# Fitting a nanobody to a helix and loop of a Cro/CI family regulator

The surface this nanobody covers runs along the end of one helix, across a short loop and onto the helices beyond. It belongs to a bacterial Cro/CI family transcriptional regulator, and it mixes hydrophobic side chains, charged groups and exposed backbone. Every structure and binding outcome here is computed, and none is measured.

Target sequence: MAISYNLLWKKLIDLGMSKTDMMRRANISTNVLARLSKGEPVSMDSMEKICKVLNCNIGDVMEFVTDEANGGKNA

Starting nanobody: QLQLVESGGGLVQAGGSLRLSCTASGSTSYSGWFRQGPGKEREFVAYIFTEDGSTYYADSVKGRFTISRDNAKNTLYLQMNSLKSEDTAVYYCAANAAGSRGGGHVWGKGTRVTVSS

A model of the two together, with the target as the first chain:
């Protein structure tokens, strides 16, 4: 099982918002943004901040991927 | 004001390859390609964020298309391999200026790609 933030990136793409603009508005650190970009876990506090800025729920920005072919992807 | 100029469209046979380019007049915080086929809505194809170079692809093009960027030239590329007739569309470059707040993309004029069987 792996984390995917592809929904988050798609939401930014649809909104025309940069990753840096999202980081600034959500008041998350550059380290949190780097982890998100690498598909690494971040705190639920960070996810709450992001969801508040984007006016959505966590299911709109992340998902767990259980595809066996996905086992070699970044964590 | 940010301006985007696409090039590289044309007629190509199925199975062939084509490389699209998009030159921006200034720095962008992210950029990507969208396309609109005959009678269809404009759809996302590929995107790259300038901050970290991360890339994202529509499922229909994964493994066949590659987006890349030359930051020194402010130029975005889309390498399209193993082209299919369903890839026929007007391809649009889209981007946001570096440092701009959210609120949409600046769009190019589009470049036509026609894939013949």
């Amino acid at each position: 099982m792996a984390i995917s933030y592809n929904l988050l990136w798609k939401k930014l793409i649809d909104l025309g918002m940069s990753k840096t603009d999202m980081m600034r508005r959500a008041n998350i650190s550059t380290n949190v943004l780097a982890r998100l970009s690498k598909g690494e876990p971040v705190s639920m506090d960070s996810m709450e901040k992001i969801c508040k800025v984007l006016n959505c729920n966590i299911g709109d920005v992340m998902e767990f991927v259980t595809d066996e072919a996905n086992g070699g992807k970044n964590a | 004001q940010l301006q985007l100029v696409e090039s590289g469209g044309g007629l190509v046979q199925a199975g062939g390859s084509l490389r699209l380019s998009c030159t921006a007049s200034g720095s962008t915080s992210y950029s990507g390609w969208f396309r609109q086929g005959p009678g269809k809505e404009r759809e996302f194809v590929a995107y790259i964020f300038t901050e970290d170079g991360s890339t994202y692809y529509a499922d229909s093009v994964k493994g066949r298309f590659t987006i890349s960027r030359d930051n020194a030239k402010n130029t975005l590329y889309l390498q399209m391999n193993s082209l299919k007739s369903e890839d026929t569309a007007v391809y649009y470059c889209a981007a946001n200026a570096a440092g701009s707040r959210g609120g949409g993309h600046v769009w190019g004029k589009g470049t036509r790609v026609t894939v013949s069987s």

Residues are numbered sequentially along each chain, without an antibody numbering scheme. The target's loop is G16, M17 and S18, with W9, L12, I13 and L15 before it and K19, T20 and D21 after it. All replacements are in the binder. Each variant is made from and compared with the baseline, the best design so far, which at first is the starting nanobody.

## The target's loop and its flanks

What does E51Y do to the starting nanobody?

Result: Predicted binding is much weaker, and the baseline stays. Binder E51 hydrogen bonds to the backbone of target K19 and T20 and to the T20 side chain. Tyrosine exchanges that carboxylate for a bulky ring, which may disrupt the arrangement, but the model cannot place this variant reliably enough to show new contacts.

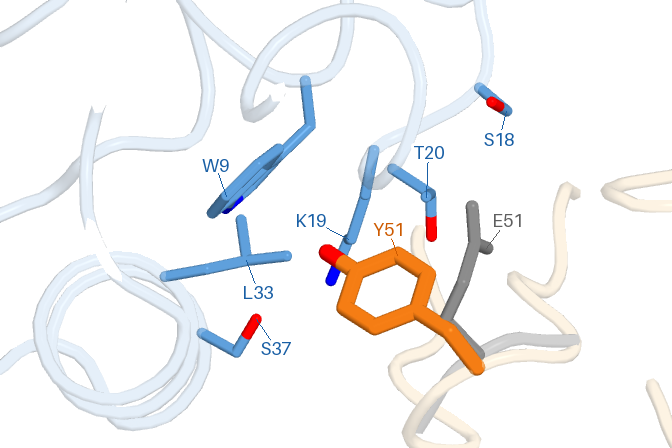
E51Y overlaid on the baseline pose near target K19, T20 and L33, with the old side chain gray, the new one orange and target residues blue. Here and below, any dashes link polar atoms that lie close in one sampled model; only those that persist from model to model count as bonds in the text.

How does Y30R/N96T/G103W fare?

Result: Predicted binding is improved, and this becomes the baseline. Binder R30 lies along the target loop as tyrosine did, keeping the hydrogen bond to the G16 backbone but losing that to M17. Binder T96 gives up asparagine's bond to target G16, while W103 reaches target M17 and R25, where glycine only grazed L15 and G16. Elsewhere, hydrogen bonds to target W9 and S37 disappear. The added surface at 103 may outweigh these losses, though no replacement can be credited alone.

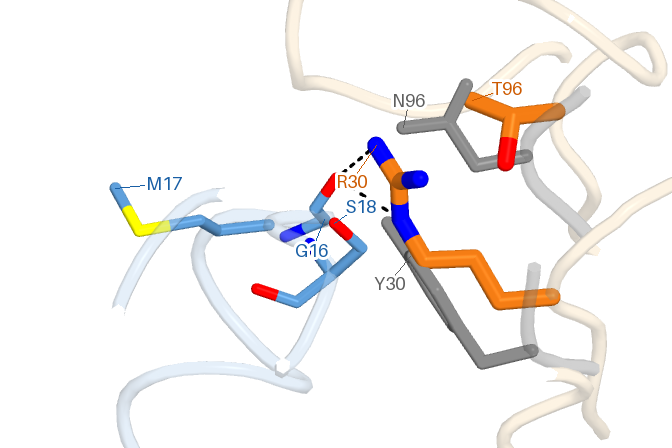
Y30R and N96T beside target G16, M17 and S18.

What happens with H105A?

Result: By the model, the variant is far less likely to bind, so H105 stays. The histidine rests against target G16, whose lack of a side chain leaves the backbone open to close approach. Alanine is probably too short to cover that spot, although the variant has no dependable pose to confirm it.

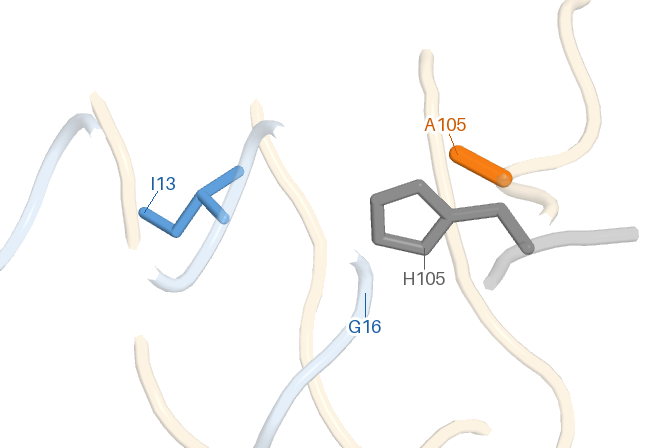
H105A with target I13 and G16.

And T96N, which restores the starting residue?

Result: This replacement is predicted to strengthen binding and is carried forward. Binder T96 has no consistent contact with the target, whereas N96 brushes G16, and the backbone of binder G102 gains a hydrogen bond to target D21. So light a touch suggests an indirect benefit, perhaps through the shape of CDR3, the binder loop holding both positions. The baseline is now Y30R/G103W relative to the start.

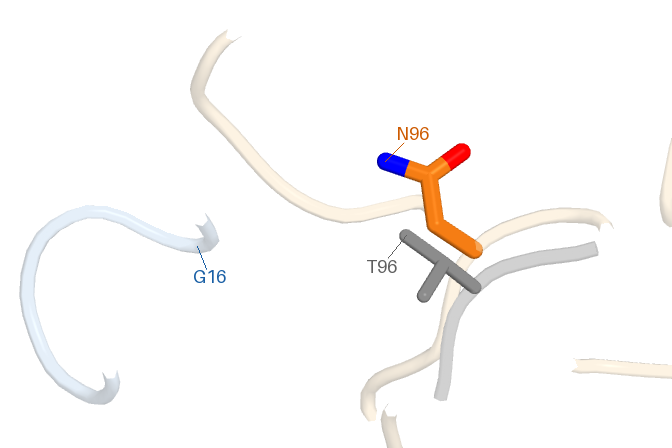
T96N next to target G16.

## The helical face around target K19 and T20

What is the effect of E51Y/R101Y/W103G?

Result: Predicted binding is sharply reduced, and none of the replacements is kept. The variant removes the glutamate that bonds to target K19 and T20, along with the tryptophan now lying against target L15 and M17. Replacing binder R101 might relieve repulsion from target R24, another positive charge. With no reliable pose, these effects cannot be separated.

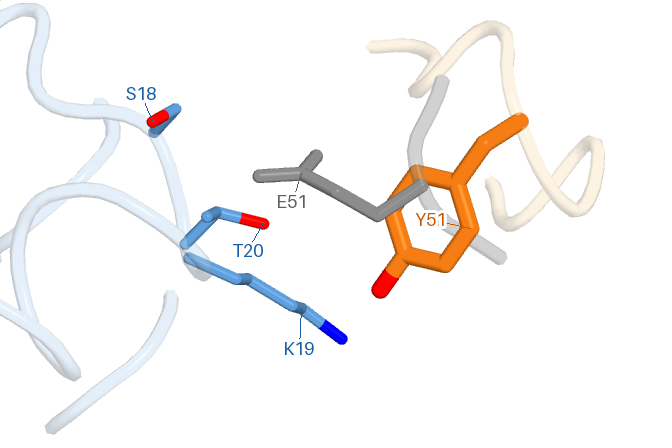
E51Y superimposed on the baseline pose, with target S18, K19 and T20.

Where does F49I/E51Y/H105M land?

Result: The model makes it much less likely to bind, and the baseline holds. Besides changing E51, it removes the binder's F49 ring from target L12, I13 and K19, and the H105 ring from target G16. Isoleucine and methionine are hydrophobic but lack a flat face. That could matter, but the variant's placement is too uncertain to tell.

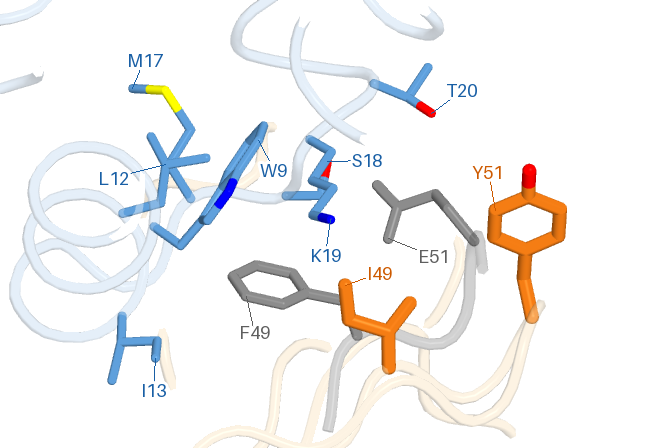
E51Y and F49I laid onto the baseline pose near target L12, I13, K19 and T20.

What does E51Y do alone on this baseline?

Result: It is predicted to weaken binding, so E51 remains. Here the tyrosine does take up a defined position, against target K19, T20 and L33. The reach to L33 is new, but glutamate's hydrogen bonds are gone, and in this setting the extra packing apparently fails to repay them.

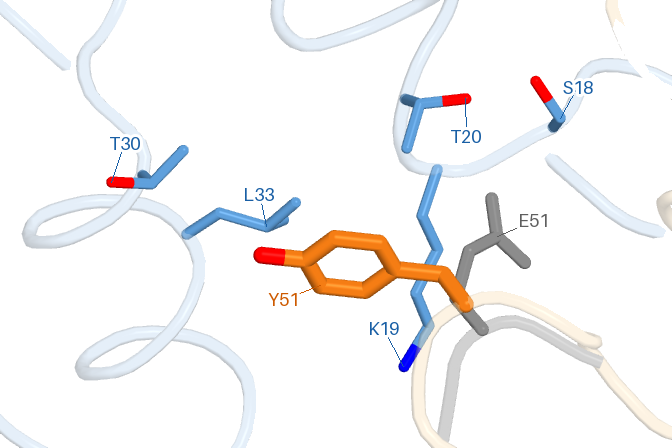
E51Y among target K19, T20, T30 and L33.

How about the pair E51Y/R101Y?

Result: Predicted binding is far weaker, and the pair is set aside. The binder gives up E51's hydrogen bonds and R101's contact with target R24, and no trustworthy pose emerges. The drop exceeds that of E51Y alone, so R101Y seems to add a cost here, even though it removes a positive charge from beside another.

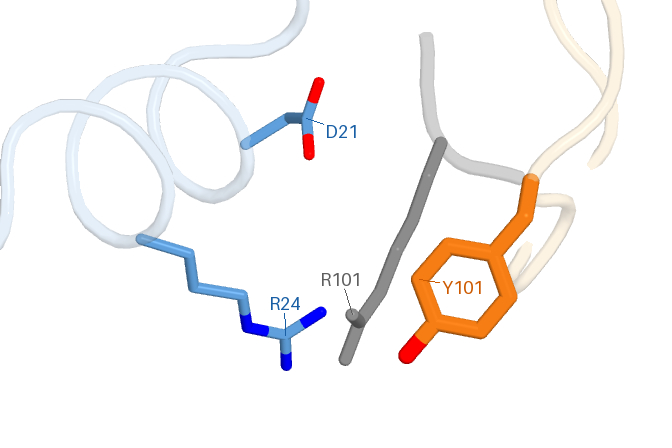
R101Y overlaid on the baseline pose, with target D21 and R24.

What comes of R30S/E51Y?

Result: Predicted binding is stronger, and both replacements enter the baseline. Binder S30 touches only target S18, where arginine spanned the loop, and Y51 again meets target K19, T20 and L33. Nearby, binder F49 gains contact with target S18, N96 hydrogen bonds to the target G16 backbone, and the R101 backbone bonds to target R25. The bond from binder G102 to target D21 is lost.

This variant differs from the preceding lone E51Y only at position 30, so serine makes the difference when Y51 is present. A plausible reading is that a small residue there lets the binder settle in a way that accommodates the ring.

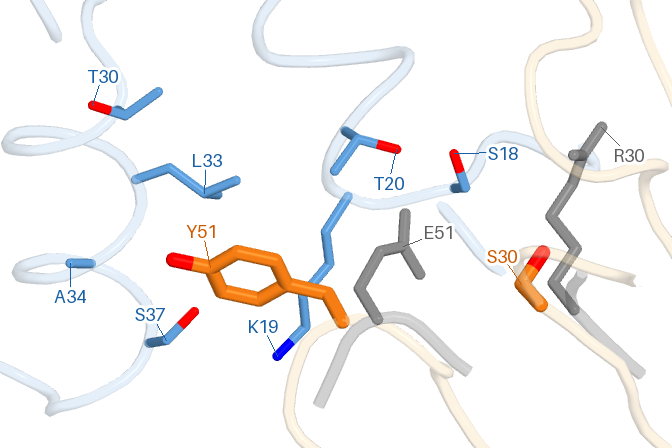
R30S and E51Y with target S18, K19, T20 and L33.

## The hydrophobic patches

How does the binder respond to Y51I/Y56S?

Result: It is less likely to bind, by the model, and both tyrosines stay. Binder I51 keeps contact with target K19 but falls short of T20 and L33. Binder S56 only skims target I13, whereas Y56 lies against W9 and I13. Both smaller residues cover less of the target, and either could account for the decline.

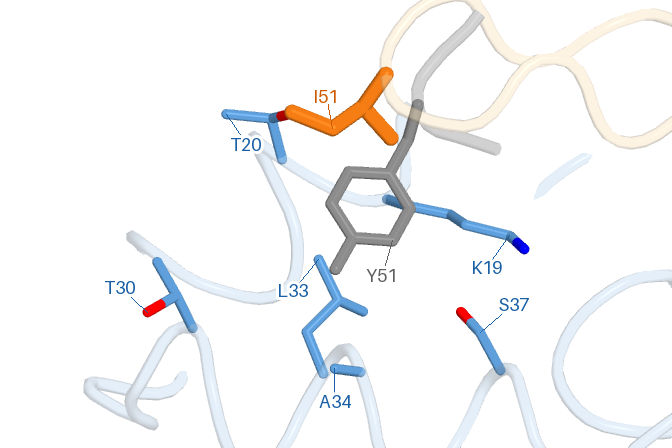
Y51I facing target K19, T20 and L33.

What follows from F49S?

Result: A large weakening of binding is predicted, so F49 is retained. Its ring sits among target L12, I13, S18 and K19, bridging the helices on either side of the loop. The serine variant cannot be placed with confidence, but a small polar group would presumably leave this largely nonpolar space unfilled.

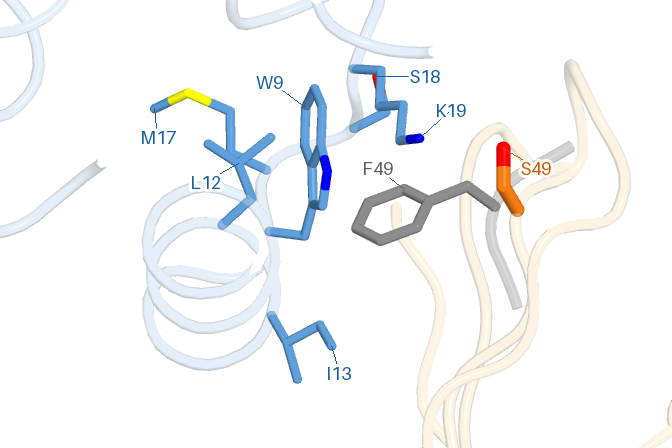
F49S set onto the baseline pose beside target L12, I13, S18 and K19.

What does W103L change?

Result: Predicted binding is improved, and L103 joins the baseline. Tryptophan contacts target M17 and R25, while leucine keeps only M17. A compact aliphatic side chain may suit the flexible, nonpolar methionine better, but the contacts alone do not explain the gain.

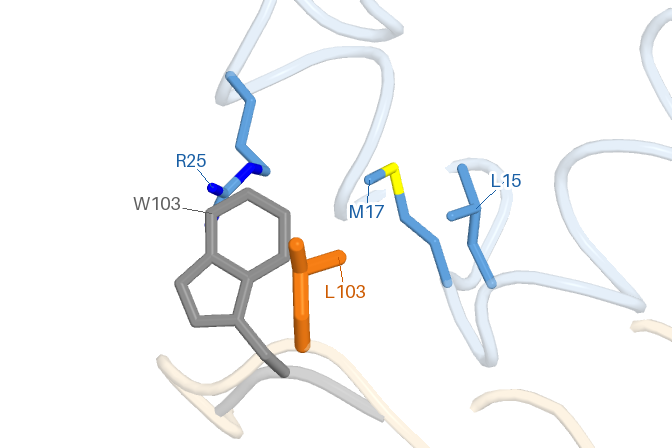
W103L near target L15, M17 and R25.

## Along the target from L15 to R25

How does S29E/H105L compare?

Result: This pair is predicted to weaken binding and is not adopted. Binder S29 hardly reaches the target, whereas E29 hydrogen bonds to target S18 and forms a salt bridge with R24. Binder L105 rests on target G16 as histidine does. These contacts do not account for the loss. Leucine may be a poor substitute for the ring, or the glutamate may pay too much to shed its water.

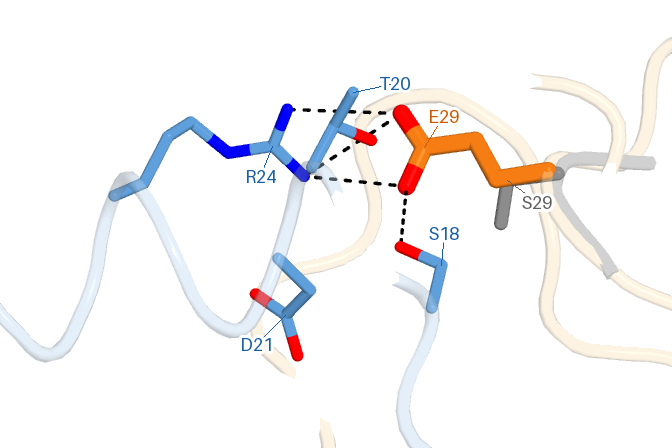
S29E with target S18, D21 and R24.

What if S30Y puts the starting residue back?

Result: Predicted binding is greatly reduced, and S30 stays. Serine sits against target S18, while the tyrosine variant finds no convincing pose. Binder Y30 fits along the target loop in the starting design, which has E51. Both variants that combine Y30 with Y51 fare very badly, suggesting that the interface cannot accommodate these rings together.

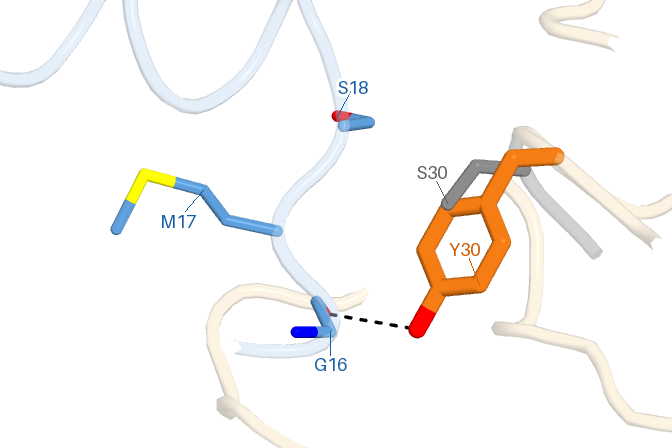
S30Y alongside target G16, M17 and S18.

What is the outcome of Y51Q/G104L?

Result: The variant is much less likely to bind, by the model, leaving the baseline in place. Glutamine removes the ring that meets target K19, T20 and L33. Binder G104 hydrogen bonds backbone to backbone with target L15 and G16, a close approach that a leucine side chain might obstruct. The pose is uncertain, and neither replacement is tested alone.

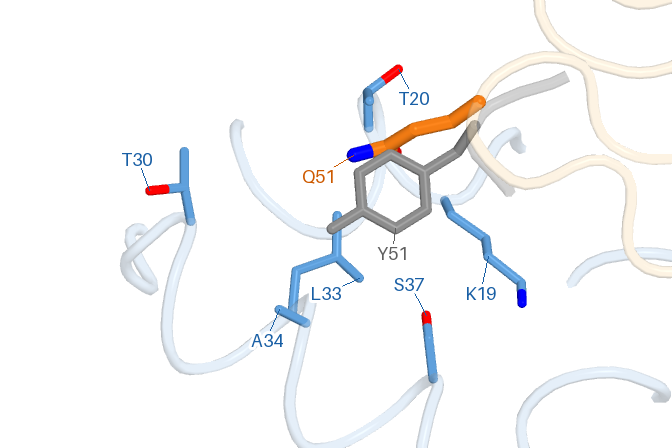
Y51Q superimposed on the baseline pose near target K19, T20 and L33.

Where does Y51E/N96V leave the binder?

Result: Predicted binding is weaker, so neither replacement is carried forward. Binder E51 recovers its hydrogen bonds to target K19 and T20 but does not reach L33. Binder V96 touches target G16, yet its nonpolar side chain cannot reproduce asparagine's bonds to the G16 backbone and D21. Binder S30 and F49 also lose contact with target S18. The restored hydrogen bonds, including that from binder Y56 to target W9, seem insufficient to compensate.

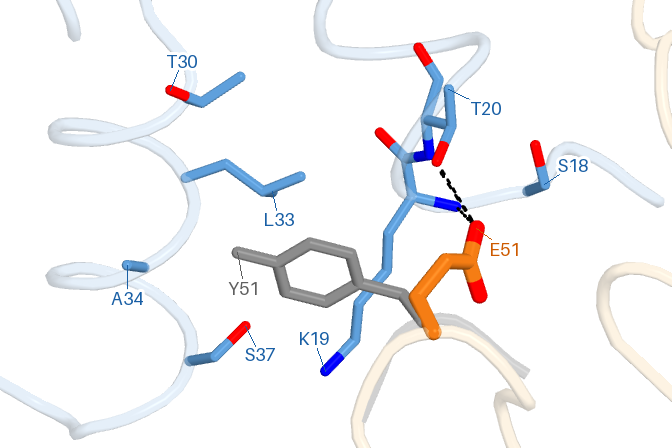
Y51E with target S18, K19, T20 and L33.

How does N96V/L103G/H105F perform?

Result: Predicted binding is reduced, and the baseline stands. Binder V96 contacts target G16 and M17 without asparagine's hydrogen bonds, G103 gives up leucine's contact with M17, and F105 keeps a ring against G16. Binder S29 gains a bond to target S18, while F49 trades target S18 for W9. The losses at 96 and 103 are plausible causes, though their shares are unknown.

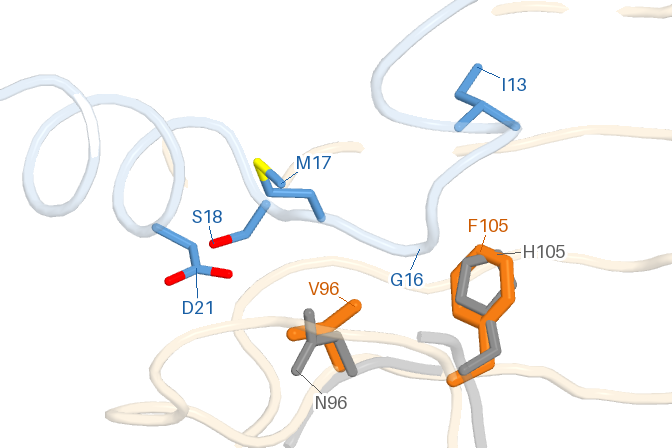
N96V and H105F near target G16, M17 and D21.

What does R101Y do by itself?

Result: Predicted binding is essentially unchanged, and R101 is kept. In this baseline the arginine only grazes target R25. Tyrosine lies against target R24, and binder F44 picks up target A75, with no clear benefit. The apparent cost of R101Y in the earlier pairing with E51Y therefore seems to depend on its surroundings.

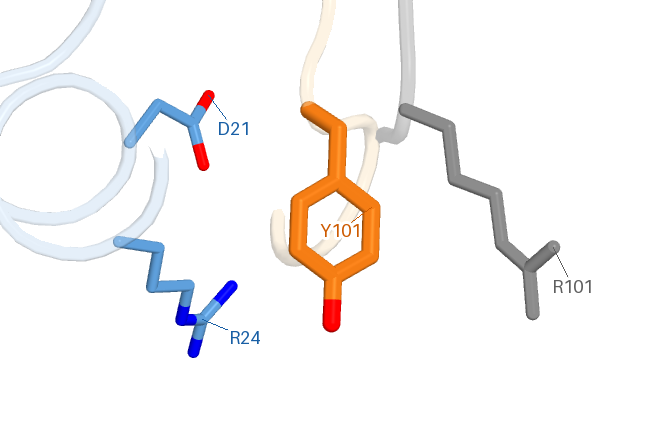
R101Y beside target D21 and R24.

## The interface as a whole

The best design overall is the one produced by W103L, which is Y30S/E51Y/G103L relative to the start. Its predicted binding is far stronger than the starting nanobody's, and its modelled interface carries moderate confidence.

Final nanobody: QLQLVESGGGLVQAGGSLRLSCTASGSTSSSGWFRQGPGKEREFVAYIFTYDGSTYYADSVKGRFTISRDNAKNTLYLQMNSLKSEDTAVYYCAANAAGSRGLGHVWGKGTRVTVSS

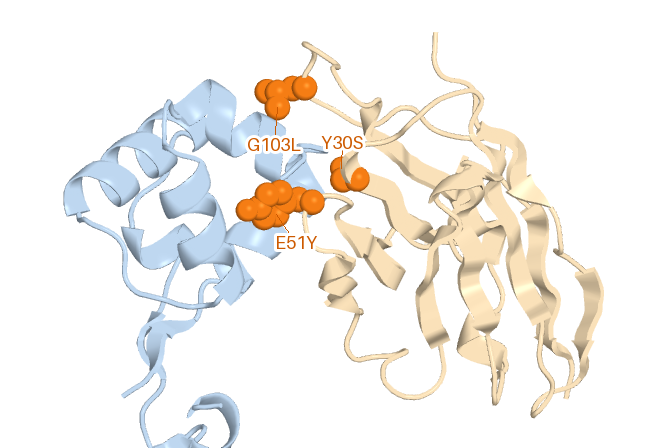
The whole final complex, with the target pale blue, the binder pale orange and the side chains of Y30S/E51Y/G103L as orange spheres.

The predictions favor aromatic cover for the target's hydrophobic helix. Binder F49 lies against target L12 and I13, F44 and Y47 join it on I13, and Y56 extends to W9. Of these, only F49 is tested alone, and serine is a very poor substitute. Target K19 receives a salt bridge from binder D52 and a hydrogen bond from S54, though neither position is varied.

Around the target loop, the favored binder has a hydrogen-bonding asparagine at 96 and a medium-sized hydrophobic residue, leucine, at 103 against target M17. It keeps glycine at 104, where the backbones meet, and histidine at 105 over target G16. Alanine at 105 is strongly disfavored, and bulk at 104 is suspect. Added contacts with target R24 bring no predicted gain in these variants.

Finally, the predictions favor choosing binder positions 30 and 51 together: tyrosine at 51 to cover target K19, T20 and L33, and a small serine at 30 beside target S18. The combination to avoid is Y51 with a large residue at 30, whether arginine or, especially, another tyrosine.